Reshaping a nanobody interface against a heterodisulfide reductase subunit A-like protein

The starting design is a nanobody that sits against loops and a short helical stretch of a bacterial heterodisulfide reductase subunit A-like protein, using its three CDRs and part of its framework. All structures and binding outcomes here come from computation, not measurement.

Target, possibly a single domain: MKKKAILMCSCSFACPSMVNLNFPTFIERVRLEIPHDYMVVHPRLCETNGEALMEDLLKKDGVVYVTAACKIEKQAKLLRDGFQRAGVPMDTHTWKPVSIQFKNTEQAFEDVKKAVEEAGT

Starting nanobody: EVQLVESGGGLVQPGGSLRLSCAASGFTFSDYDMSWVRQAPGKGLEWVATIEDDEDDIDYVDSVKGRFTISRDNAKKSLYLQMNSLRAEDTAVYYCAKHPDGYYNKMYRGQGTLVTVSS

This is the structural model for those sequences.
Amino acid sequence: MKKKAILMCSCSFACPSMVNLNFPTFIERVRLEIPHDYMVVHPRLCETNGEALMEDLLKKDGVVYVTAACKIEKQAKLLRDGFQRAGVPMDTHTWKPVSIQFKNTEQAFEDVKKAVEEAGT
Amino acid sequence: EVQLVESGGGLVQPGGSLRLSCAASGFTFSDYDMSWVRQAPGKGLEWVATIEDDEDDIDYVDSVKGRFTISRDNAKKSLYLQMNSLRAEDTAVYYCAKHPDGYYNKMYRGQGTLVTVSS
């Protein structure tokens, strides 16, 4: 059974497409209500230090990463280099992207919950 | 310094139309995704629409799909929102907003332009 890591990108609390999302409430609900082995809040996963983080994390076997961030297509573009450098395919075995863009707190929470449930088994 | 100036708001009857404009300066406009956000009286900010820097990817909140059209003119450093079939619930102050990056680590927005939809 794989461990589950939840990575939440806050986009420096500055993204206009995320203004309907209360990040403090969202983060605390995820921490308290969704089962996980690891939890990370990162301000900007799309930057060099976010890519470096993903490259290093992906070296660990037996973990599924749920990334709650911008829309899935953009996440794929921004994280591609980190996956490539780690030698890990961008597929649902190791990575379950969740868009929190354009959503309110309840919708973002429910989508993360669903992604973590789907990573279970 | 980043400056965003909205204009084109006003009083309009339900079913009417308005076109909002935003003049941008102090950054390379064509490099950034841009959004409209709005704030109804006594409510928090609501995201309305986003247009990416290359104009190929546009997103709207469900309540405005089919009625609002976001567009941009990178040569004029301008963002637009065409609002048709306006409803009372569209009443708000509308803000033009620049998406962040490594050098612009906060949401920049203008002073806003008031749209009132009332009989």

Numbering is sequential along each chain, not by an antibody scheme. Binder Ser35, Ala97, His99 and Met107 surround target Pro16, while binder Pro100 covers target Ala14 and Cys15. Framework Leu45 and Trp47 make backbone hydrogen bonds with target Asn20. Binder Asp33 and Glu52 form salt bridges with target Lys74, as binder Asp57 and Asp59 do with target Lys71.

Round 1 combines two binder swaps, E52G and A97V. Glu52 pairs with target Lys74, and Ala97 rests against target Pro16. Predicted affinity decreases sharply, and the variant cannot be placed reliably on the target. A lost salt bridge or crowding at the proline could each be responsible.

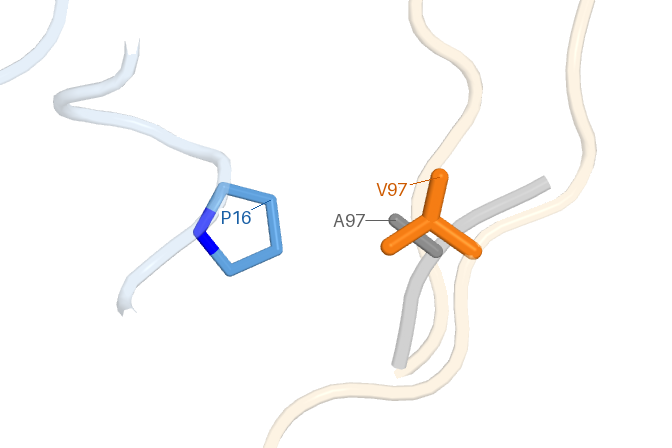
A97V beside target Pro16, with the old side chain gray, the new one orange and the target blue. Each close-up shows one of several predicted models, with close polar atoms joined by dashes; the discussion ignores those that don't recur across predictions.

Round 2 tries D59Y and G102S. Asp59 pairs with target Lys71 and touches target Phe102, while binder Gly102 grazes target Arg44 and Glu47. The predicted effect is positive, making this the current lead. Tyr59 hydrogen-bonds to the lysine and lies against the phenylalanine, and Ser102 contacts target Glu47, though binder Glu52 loses its salt bridge. Aromatic packing plausibly helps, but the credit cannot be divided here.

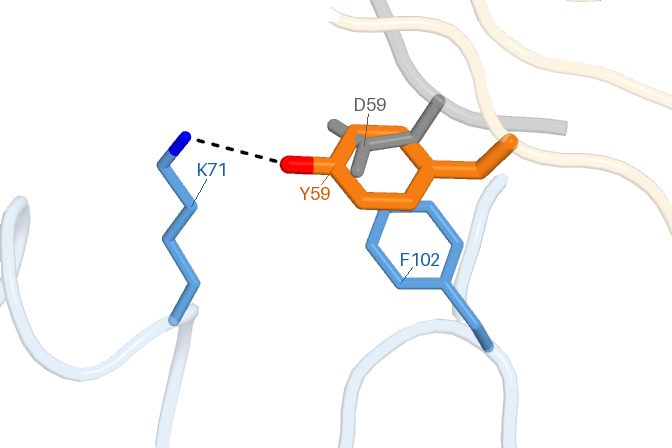
D59Y with target Lys71 and Phe102.

Round 3 is Y104S, replacing a tyrosine that only brushes target Arg44. It outperforms the current lead in silico and is kept. Ser104 makes a backbone hydrogen bond to that arginine, while binder Asp33 and Asp57 lose their salt bridges. Shedding an underused ring may let CDR3 settle more comfortably.

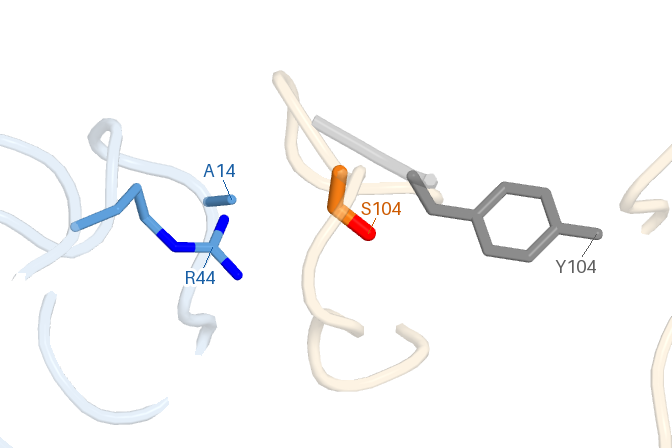
Y104S with target Ala14 and Arg44.

Round 4 makes H99Y, where the histidine lies against target Pro16. The swap is predicted to be deleterious and is dropped. Tyr99 contacts target Cys15 and Lys74 instead, suggesting that the larger ring does not fit beside the proline.

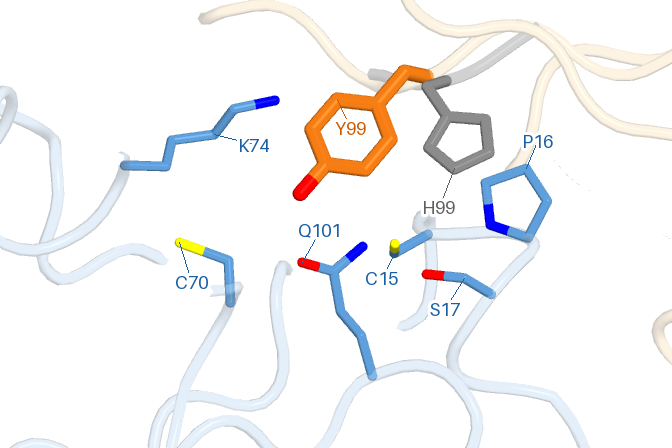
H99Y with target Cys15, Pro16 and Lys74.

Round 5 pairs Y59D with P100R. Tyr59 now touches only target Phe102, and Pro100 covers target Ala14 and Cys15. The predicted effect is strongly negative, so neither stays. Binder Asp33, Asp57 and Asp59 regain their salt bridges, but Arg100 brings a positive charge close to target Lys74. Repulsion and lost packing may outweigh the restored pairs.

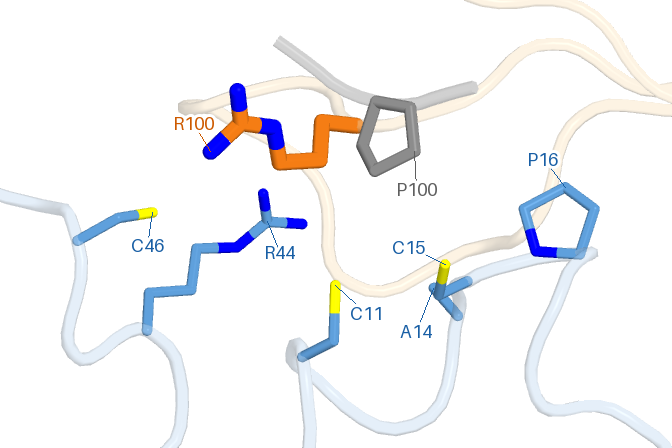
P100R with target Ala14, Cys15 and Arg44.

Round 6 tests Y59I alone, changing the ring that meets target Phe102. Predicted affinity decreases, and the tyrosine stays. Ile59 still touches the phenylalanine, so hydrophobic contact alone seems insufficient; a flat ring probably matches it better than a branched chain.

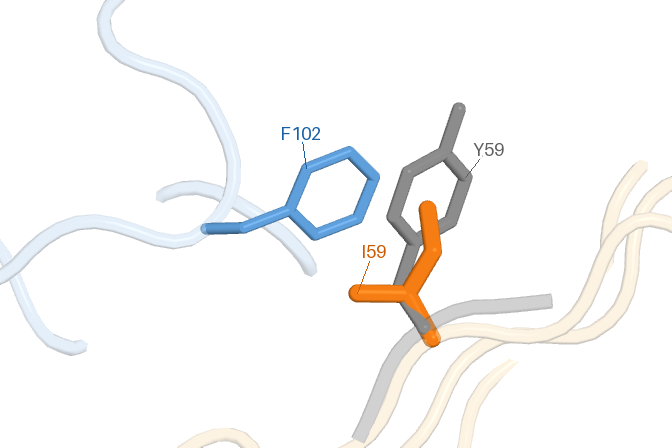
Y59I with target Phe102.

Round 7 introduces S104F at the serine whose backbone hydrogen bond engages target Arg44. The variant underperforms in silico and is set aside. That bond survives and binder Asp33 and Asp57 recover their salt bridges, but framework Val37 loses a contact it has acquired with target Pro16. Serine has now beaten two aromatics here, suggesting that bulk shifts how the nanobody sits.

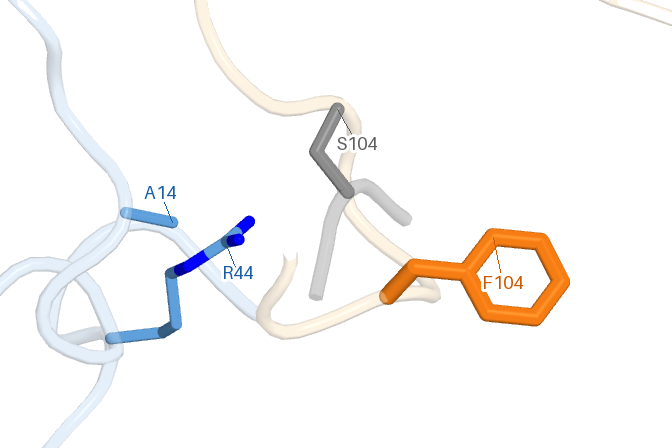
S104F with target Ala14 and Arg44.

Round 8 brings E52G and M107E. Glu52 now pairs with target Lys71, and Met107 spans target Ala14 and Pro16. Predicted affinity decreases steeply, so the current lead stands. No dependable bound arrangement emerges. Placing a carboxylate on a nonpolar patch is probably costly, though removing the salt bridge could matter too.

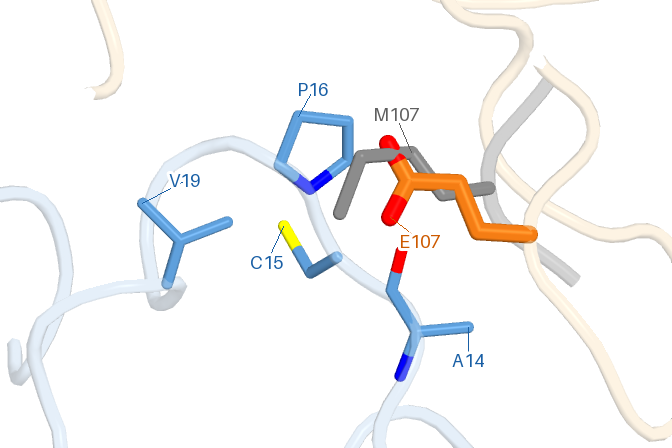
M107E with target Ala14, Pro16 and Val19.

Round 9 combines H99D and N105I. His99 contacts target Pro16, while Asn105 skims target Ser12. The pair is predicted to be beneficial and joins the current lead. Asp99 only brushes target Cys15 and Pro16, and Ile105 remains peripheral. These contacts do not explain the gain, and neither swap is tested alone.

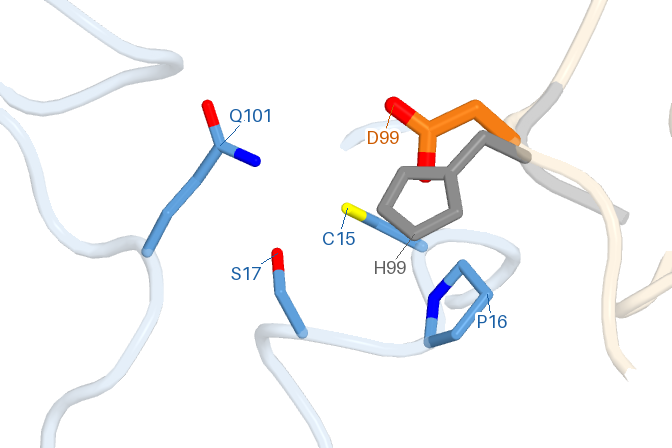
H99D with target Cys15, Pro16, Ser17 and Gln101.

Round 10 tries S104G and M107V. Ser104 has the backbone bond to target Arg44, and Met107 covers target Ala14 and Pro16. This variant underperforms badly in silico and is discarded. Gly104 keeps the bond, but Val107 reaches only the alanine, and binder Val37 also leaves the proline. New contacts from binder Pro100 to target Arg44 and binder Tyr103 to target Glu47 apparently cannot compensate. Glycine may also loosen the loop.

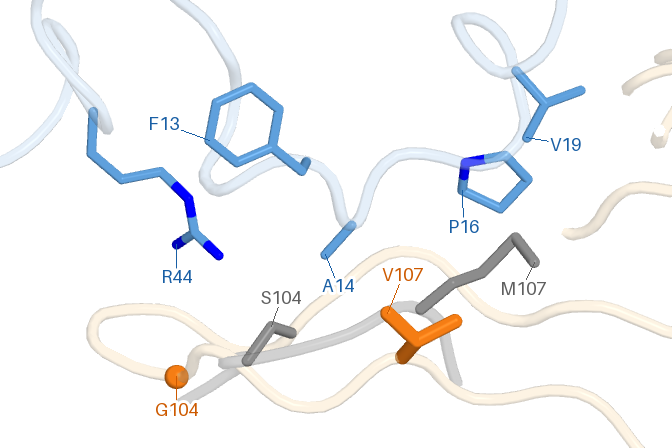
M107V and S104G with target Ala14, Pro16 and Arg44.

Round 11 makes K98N and S104F. Lys98 lightly touches target Ala14 and Pro16, and Ser104 bonds to target Arg44. The predicted effect is very negative, and both are dropped. The binding geometry is too uncertain to read. S104F was already unfavorable alone, and losing the lysine may further disturb CDR3.

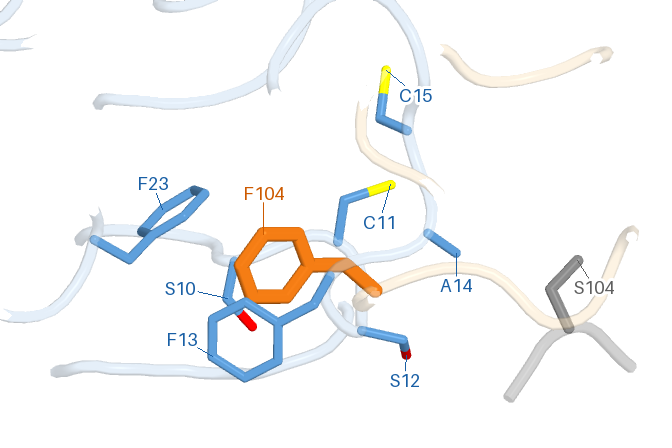
S104F, laid onto the earlier design's pose, near target Ser12, Phe13 and Ala14.

Round 12 tests D101N and S102T. Asp101 makes a backbone hydrogen bond with target Arg44, and binder Ser102 now just grazes target Arg44 and Glu47. The pair is predicted to be roughly neutral, leaving the current lead unchanged. Both new residues repeat the old contacts, as might be expected when side chains contribute little.

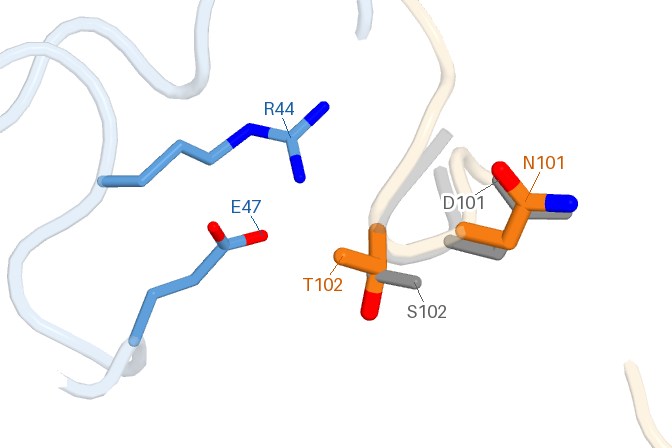
D101N and S102T with target Arg44 and Glu47.

Round 13 pairs Y59V with M107G. Tyr59 lies against target Phe102, and Met107 against target Ala14 and Pro16. Predicted affinity decreases greatly, and neither is adopted. The nanobody has no well-defined position, plausibly because two hydrophobic contacts shrink at once.

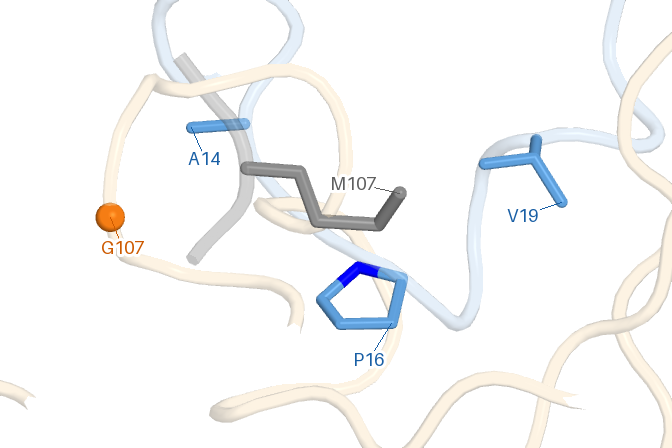
M107G, laid onto the earlier design's pose, with target Ala14, Pro16 and Val19.

Round 14 introduces D33S and M107Q. Asp33 now pairs with target Lys71, while Met107 covers target Ala14 and Pro16. The predicted effect is negative, so the current lead holds. Ser33 makes no stable contact, and binder Asp57 takes up the lysine. Gln107 touches the alanine and hydrogen-bonds to the backbone of target Phe13, and binder Tyr103 engages target Glu47. However, binder positions 37 and 107 both lose the proline, which may be the greater cost.

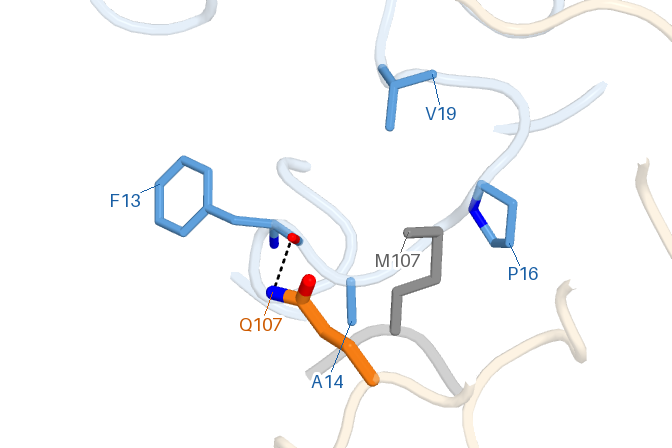
M107Q with target Phe13, Ala14 and Pro16.

Round 15 combines S35G and P100D. Ser35 meets target Pro16, and Pro100 meets target Ala14 and Cys15. The pair is predicted to be highly deleterious and is rejected. No trustworthy complex results. Both swaps could strip away packing, and replacing proline may also relax a useful loop shape.

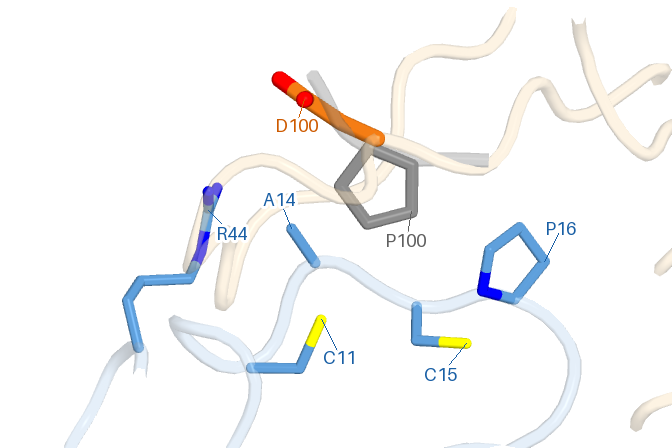
P100D, laid onto the earlier design's pose, with target Ala14, Cys15 and Arg44.

Round 16 tries P100F and M107K, at residues that together cover target Ala14, Cys15 and Pro16. It underperforms by a wide margin in silico and is not kept. Without a reliable placement, crowding by the ring and burial of the lysine's charge are only possible explanations.

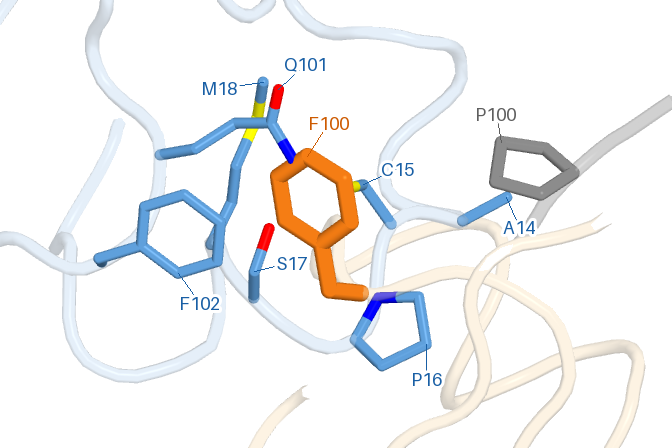
P100F, laid onto the earlier design's pose, with target Ala14, Cys15 and Pro16.

The best design overall comes from round 9. It carries D59Y, H99D, G102S, Y104S and N105I, far outperforms the start in silico, and has a confidently predicted interface.

Final nanobody: EVQLVESGGGLVQPGGSLRLSCAASGFTFSDYDMSWVRQAPGKGLEWVATIEDDEDDIYYVDSVKGRFTISRDNAKKSLYLQMNSLRAEDTAVYYCAKDPDSYSIKMYRGQGTLVTVSS

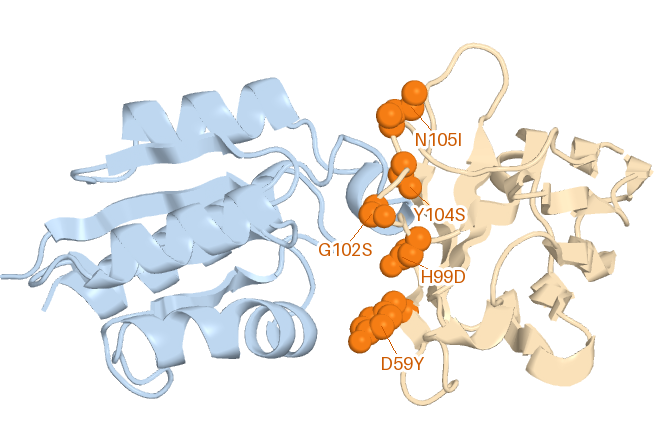
The final complex, with the target pale blue, the binder pale orange and side chains that differ from the start as orange spheres.

The predictions favor close, largely nonpolar coverage of target Ala14, Cys15 and Pro16 by binder Ser35, Val37, Ala97, Pro100 and Met107. Proline at 100 and a long hydrophobic chain at 107 look worth preserving: every variant replacing either fares worse, although each carries a second swap. Target Phe102 is met by binder Trp47, Thr50 and Tyr59, with tyrosine preferred to isoleucine at 59. Target Arg44 takes backbone hydrogen bonds from binder positions 101 and 104, the latter favoring a small serine, and target Lys71 pairs with the binder's acidic Asp33 and Glu52.

The same predictions argue against large aromatics at binder positions 99 and 104 and, less directly, against charges at 100 or 107. They also discourage trading packing around target Pro16 for extra salt bridges or hydrogen bonds elsewhere.